Substitutions in a minibinder against a nuclear transport factor 2 family protein

The target was a nuclear transport factor 2 family protein from an uncultured Aquimarina species, possibly a single domain of it: MLTKETIENFISSVEKEPHDKVIEKFYADDASIQENQNKPRVGKENLIKNEQGMLSKASSVNSKCIRPFFQIENKVIIKWKFRFEWKDNTVTEIEELAYQEWEGNKIKREQFFYDPKQFIPKKRIE

The starting binder had 64 residues: EEEYKTPAERAYAEALRELFELFDKIRKRLEEGEEYGAGELSEEELREFLRQVMEIIERLRRSQ

The predicted pose of the binder on its target:
């Protein structure tokens, strides 16, 4: 049921579109996102609001899938590299791994694994 | 370097490092294959890598 084409469309959307729009298109109404072992955030509306909050602080976001990705049945594993340029002239670059469980063509549950120290902003070098 | 405050936090950090190292290994294997015109993992290699990835993910969930 979950096709490689659907996963590729999702990846392209993450790389090219604002992430709150990606959540709208590809996540179930009751989807959850968990960051490491923190309490999951639940519900598409809450996911969108959280993403919009982060985007409001950024002057630019660059997103890149680091291939390969993996799929077994409805489970998908994707490695990402994100670069955030913040409005306070600092930068965050992170690599994280997304583990996803899909239900039909929508993401039902996602967990990110990453070293949180990557979120310590650094001064932008000019 | 930053200290790890509990054994569980240390175990999580270690499993996370192993996961990212495994992905680097997979990527290097694919890059080597492309150099020689064999850029895909065999079905057996894919299954083994996926098994290792899932084993580490289960450890990450248990370490907390």

The site lay mostly on the target's strands, where Phe70, Ile72, Ile77, Leu97, Tyr99 and Phe113 offered a hydrophobic surface, bordered by Pro68 and the polar loop residues Asn36 and Gln37. The binder laid two helices across it. All structures and outcomes here came from computational prediction and scoring of the interface, not from measurement. Each candidate was made from the running best and compared with it. Substitutions were always in the binder, and their contact partners belonged to the target.

The first candidate changed Glu1 to Arg and Met54 to Leu, and ranked worse. Glu1, at the binder's tip, had grazed the target's Lys117, while Met54, in the second helix, had rested against Tyr99. The new complex could not be modelled reliably, so neither substitution could be singled out.

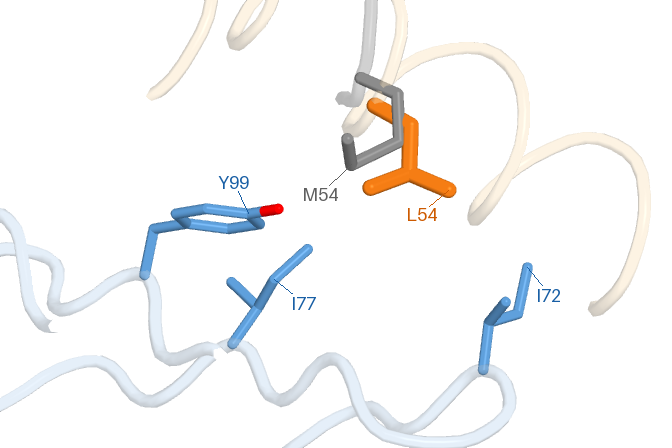
Met54 to Leu near the target's Ile72, Ile77 and Tyr99, with the old side chain gray, the new one orange and target residues blue. Here and below, any dashes link polar atoms that lie close in one sampled model; the text counts only contacts that most of the models share.

Tyr12 to Asn, in the first helix, was predicted to be strongly deleterious. The tyrosine had hydrogen-bonded to the target's Asn36 and lain against both it and Gln37. With the much shorter asparagine, no dependable placement of the binder emerged.

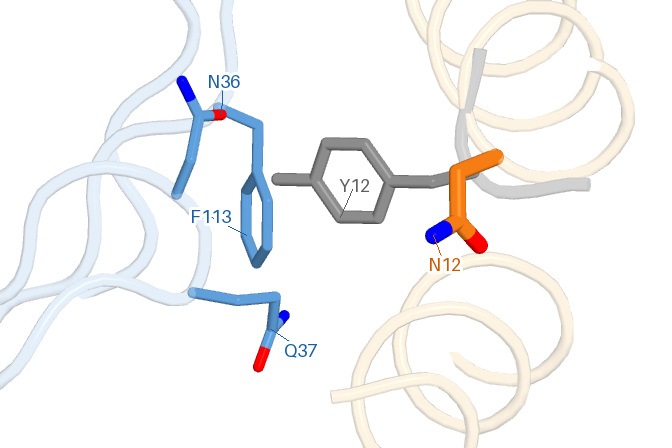
Tyr12 to Asn, laid onto the earlier design's pose, with the target's Asn36, Gln37 and Phe113.

Tyr12 to Gln came out far behind, again with an uncertain binding position. Both amides can form hydrogen bonds, so the two results suggested that tyrosine's reach and broad ring mattered at this loop.

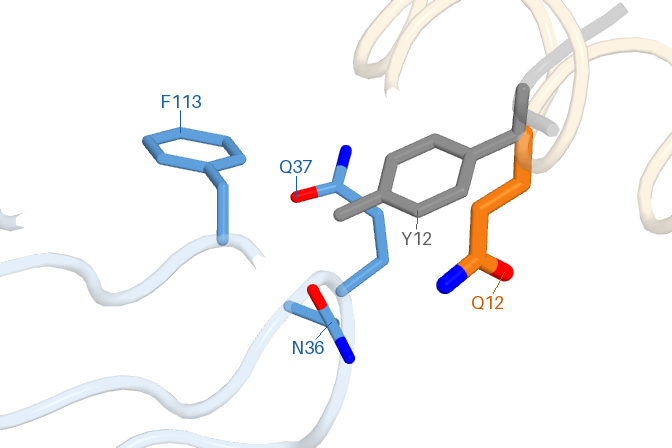
Tyr12 to Gln beside the target's Asn36, Gln37 and Phe113.

With Ile26 to Ala and Met54 to Asp, predicted binding improved. In the first helix, alanine kept the contact with the target's Phe70 but gave up Pro68. Aspartate hydrogen-bonded to Tyr99, whose hydroxyl suits a carboxylate partner. Elsewhere the binder's Arg47 gained a salt bridge to Glu73, and its Arg61 no longer sat near the like-charged Arg109, although Leu60 lost a backbone hydrogen bond to Gln37. The credit could not be divided, and both substitutions were carried forward.

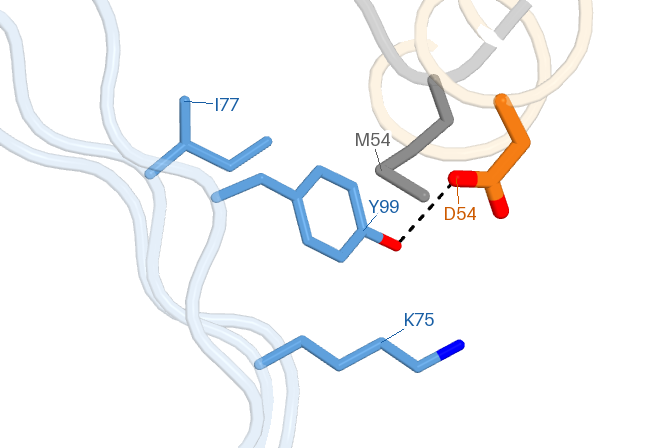
Met54 to Asp with the target's Lys75, Ile77 and Tyr99.

Leu30 to Tyr, late in the first helix, scored above the running best and was kept. Leucine had by then touched the target's Pro68 and Phe70, whereas tyrosine touched only Pro68. Aromatic rings often stack well on proline, but the contacts alone did not explain the gain.

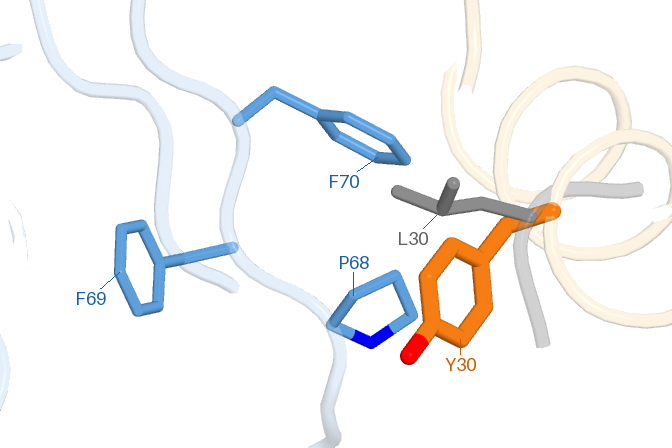
Leu30 to Tyr near the target's Pro68, Phe69 and Phe70.

The next candidate combined Asp54 to Ser with Arg61 to Phe, and ranked far worse. Serine lost the hydrogen bond to the target's Tyr99 and found no lasting partner. Phenylalanine, near the end of the second helix, leaned on Gln37, which arginine had only brushed. The lost bond was a plausible cause, though it was not tested alone.

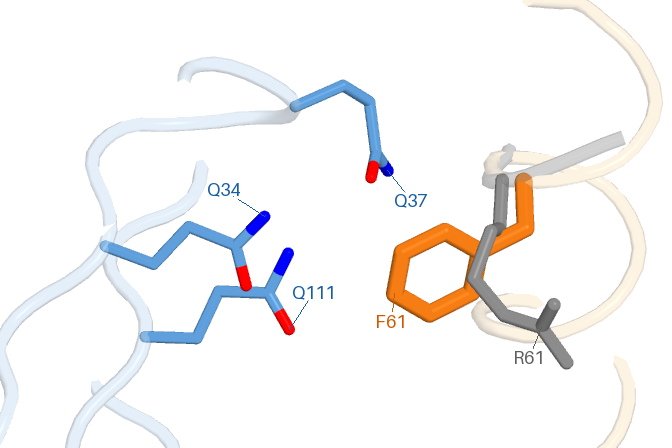
Arg61 to Phe with the target's Gln34, Gln37 and Gln111.

Ala26 to Val with Ile57 to Asn was predicted to be neutral, and the running best stood. Valine met the target's Phe70 as alanine had. In the second helix, asparagine kept isoleucine's contact with Phe113 but traded Tyr99 for hydrogen bonds to Gln37 and Gln111. Polar gains may have balanced lost hydrophobic contact.

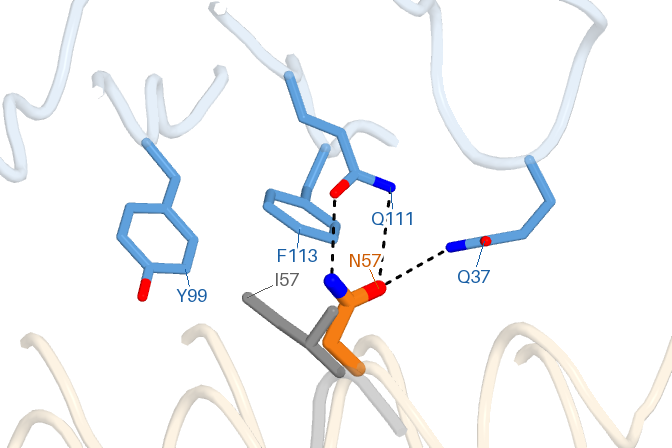
Ile57 to Asn among the target's Gln37, Tyr99, Gln111 and Phe113.

Leu50 to Phe and Leu60 to Tyr, both in the second helix, came out ahead in the prediction. Leu50 had reached the target's Ile72, Lys75 and Tyr99; phenylalanine retained these and added Phe70, Gln71, Val76 and Ile77, apparently filling a hollow on the strands. Position 60 shifted from Phe113 to Gln37, and the binder's Asp54 gained a salt bridge to Lys75. A few contacts elsewhere lapsed, but the pair entered the running best.

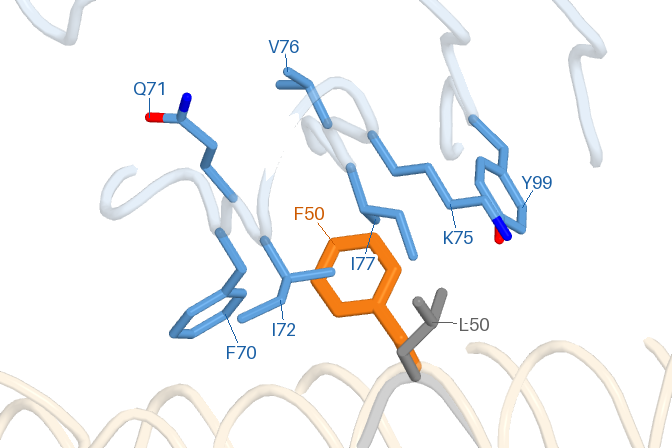
Leu50 to Phe with the target's Phe70, Gln71, Ile72, Lys75, Val76, Ile77 and Tyr99.

Arg27 to Lys with Ile57 to Thr reduced predicted binding. In the first helix, lysine preserved arginine's hydrogen bond to the backbone of the target's Arg67 and its contact with Pro68, but missed Ile66. Threonine held Phe113 and lost Tyr99, without the bonds asparagine had made. Either loss could have contributed.

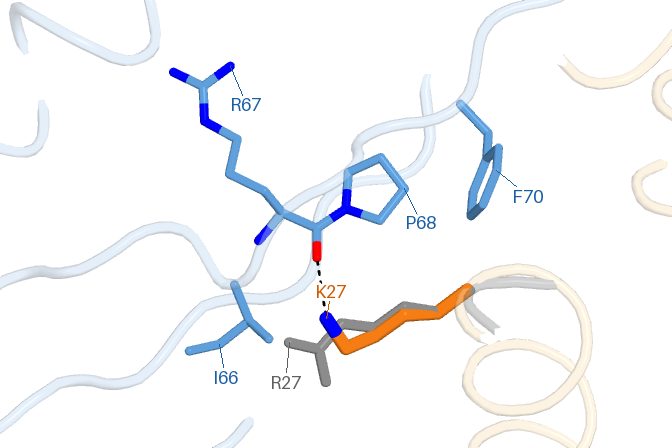
Arg27 to Lys beside the target's Ile66, Arg67, Pro68 and Phe70.

A candidate carrying Tyr30 to Arg and Arg47 to Asp scored below the running best. Position 30 still touched the target's Pro68, now without a ring. Position 47, early in the second helix, still touched Ile72 but lost its salt bridge to Glu73. An acid beside that glutamate was probably unfavorable, although the substitutions were not separated.

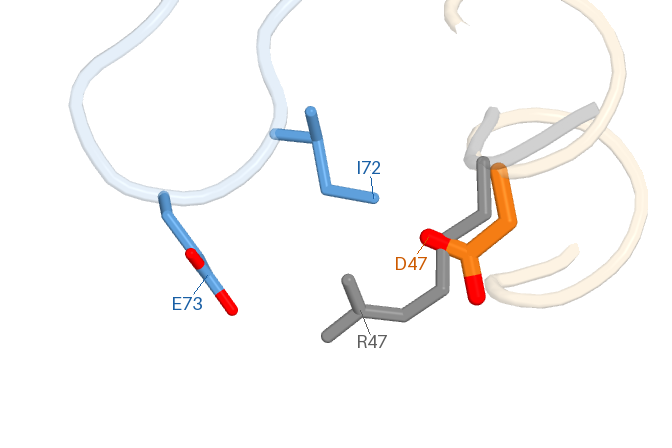
Arg47 to Asp with the target's Ile72 and Glu73.

Glu40 to His left predicted binding about unchanged and was not adopted. The glutamate, in the loop between the binder's helices, had formed a salt bridge with the target's Lys4, and histidine made no consistent contact. That peripheral ion pair seemed to contribute little.

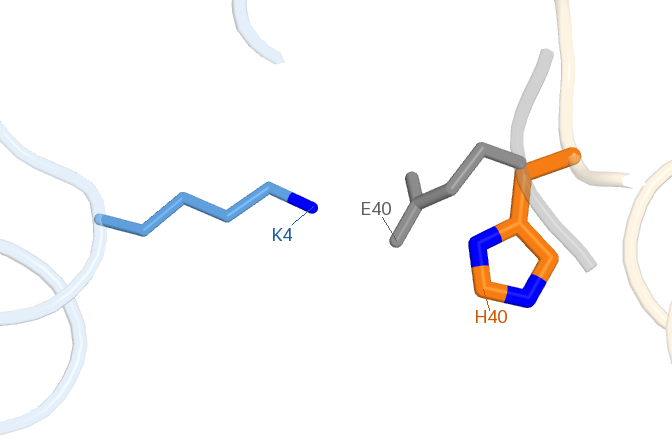
Glu40 to His near the target's Lys4.

For Tyr30 to Trp with Phe50 to Gly, the prediction was strongly deleterious. Tryptophan stayed against the target's Pro68, but glycine surrendered nearly all of phenylalanine's contacts, only skimming Ile72. The binder's Asp54 also lay less closely against Tyr99. An emptied hollow, along with glycine's tendency to weaken helices, offered the likeliest explanation.

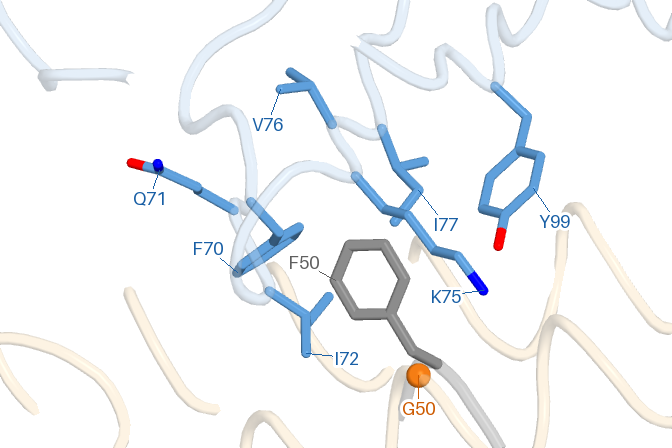
Phe50 to Gly with the target's Phe70, Gln71, Ile72, Lys75, Val76, Ile77 and Tyr99.

Arg27 to Trp ranked worse. Like lysine, tryptophan kept the bond to the backbone of the target's Arg67 and the contact with Pro68 while losing Ile66. Arginine's long, flexible side chain seemed best able to span this loop.

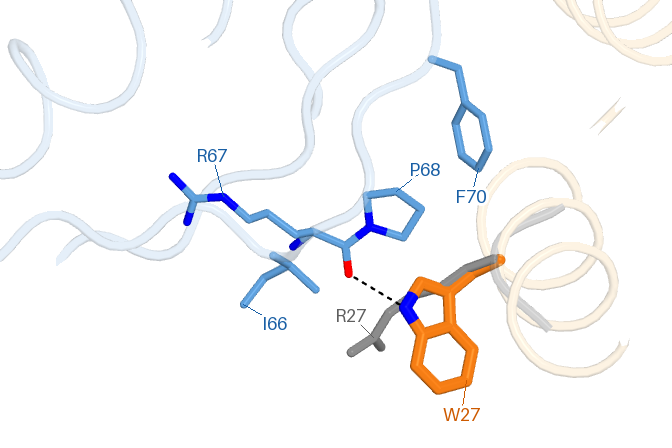
Arg27 to Trp beside the target's Ile66, Arg67, Pro68 and Phe70.

Phe50 to Tyr came out behind in the prediction. Tyrosine added hydrogen bonds to the backbone of the target's Phe70 and Lys75, but lost Val76, and the binder's Asp54 lost its salt bridge to Lys75. The new bonds may not have repaid the cost of fitting a hydroxyl into a snug, largely hydrophobic space.

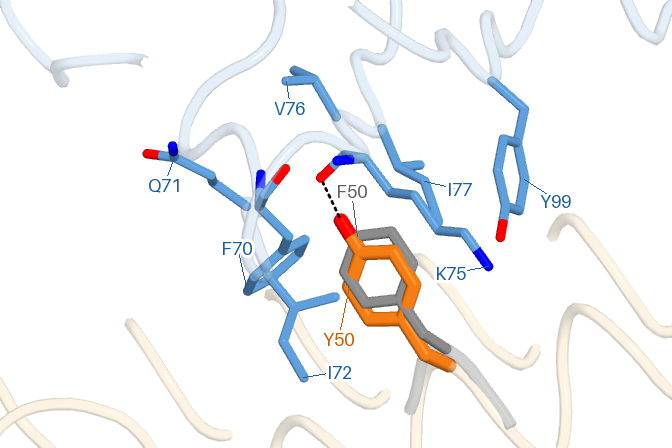
Phe50 to Tyr with the target's Phe70, Gln71, Ile72, Lys75, Val76, Ile77 and Tyr99.

Predicted binding fell sharply with Tyr12 to His and Phe23 to Lys. Histidine lost the hydrogen bond to the target's Asn36 and the contact with Gln37, reaching Pro116 and bonding to the Tyr114 backbone instead. Phe23, in the first helix, had nestled among Phe70, Ile77, Lys79 and Leu97; lysine left Ile77 and bonded to the backbone of Ile66 and Pro68. The binder's Asp24 lost its salt bridge to Lys79, and Arg27 its bond to Arg67. A charge on this greasy patch was probably costly, but position 12 had already proved sensitive.

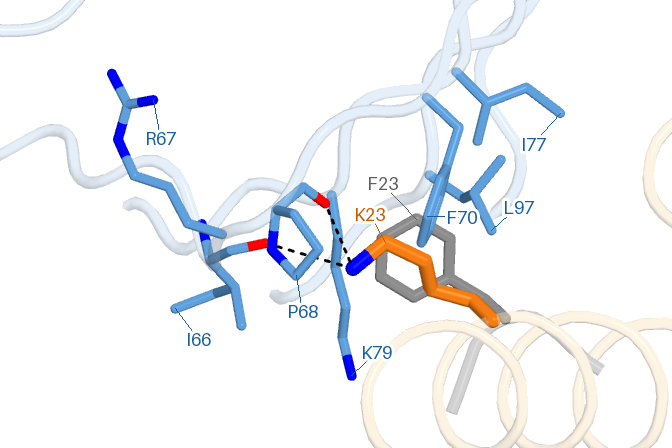
Phe23 to Lys among the target's Ile66, Arg67, Pro68, Phe70, Ile77, Lys79 and Leu97.

Glu2 to Trp with Leu16 to His scored below the running best. Near the binder's tip, tryptophan met the target's Pro116, Lys117 and Ile120, where glutamate had scarcely reached Lys117. In the first helix, histidine kept Tyr114 but exchanged Phe113 for Asp115, and the binder's Tyr12 lost its bond to Asn36. Added contact at the edge apparently did not offset these losses.

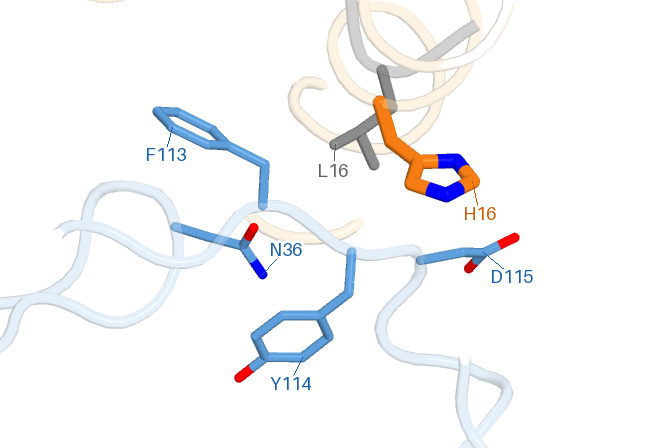
Leu16 to His with the target's Asn36, Phe113, Tyr114 and Asp115.

Leu46 to Phe, early in the second helix, was predicted to be deleterious. Both side chains rested against the target's Phe70, so the contacts gave no clear reason.

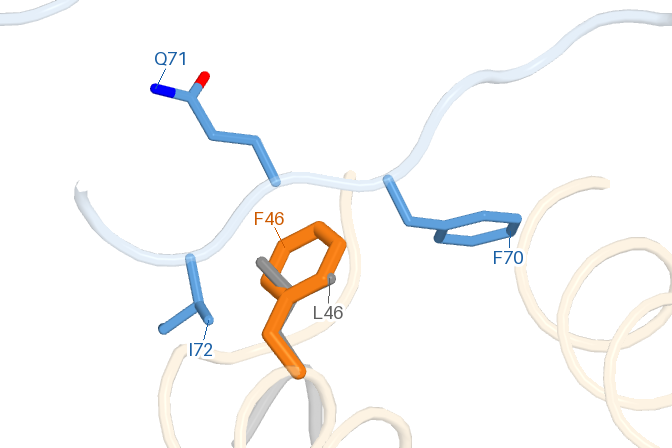
Leu46 to Phe near the target's Phe70, Gln71 and Ile72.

The best design overall carried Ile26 to Ala, Leu30 to Tyr, Leu50 to Phe, Met54 to Asp and Leu60 to Tyr. It ranked far better than the start, with a confidently predicted interface.

Its sequence was: EEEYKTPAERAYAEALRELFELFDKARKRYEEGEEYGAGELSEEELREFFRQVDEIIERYRRSQ

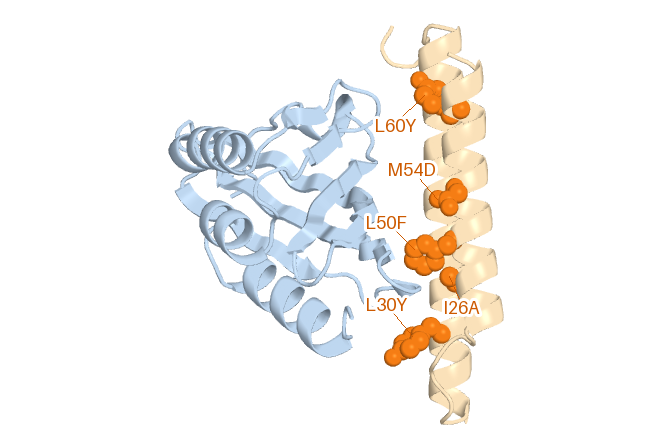
The final complex, with the target pale blue, the binder pale orange and side chains differing from the start as orange spheres.

The predictions favored a hydrophobic center, with the binder's Leu16, Phe20, Phe23 and Phe50 covering the target's strands and Phe50 fitted between Ile72, Ile77 and Tyr99. Around it, they favored binder side chains matched to particular target partners: Tyr12 at Asn36, Arg27 along the Ile66 to Pro68 loop, Tyr30 on Pro68, Arg47 opposite Glu73 and Asp54 beside Lys75 and Tyr99. Small side chains served at position 26, and the Glu40 salt bridge appeared dispensable. They disfavored amides at 12, tryptophan at 27, phenylalanine at 46 and tyrosine at 50. On the less direct evidence of paired substitutions, they also argued against polar residues at 16 and 23, an acid at 47, glycine at 50 and giving up the carboxylate at 54.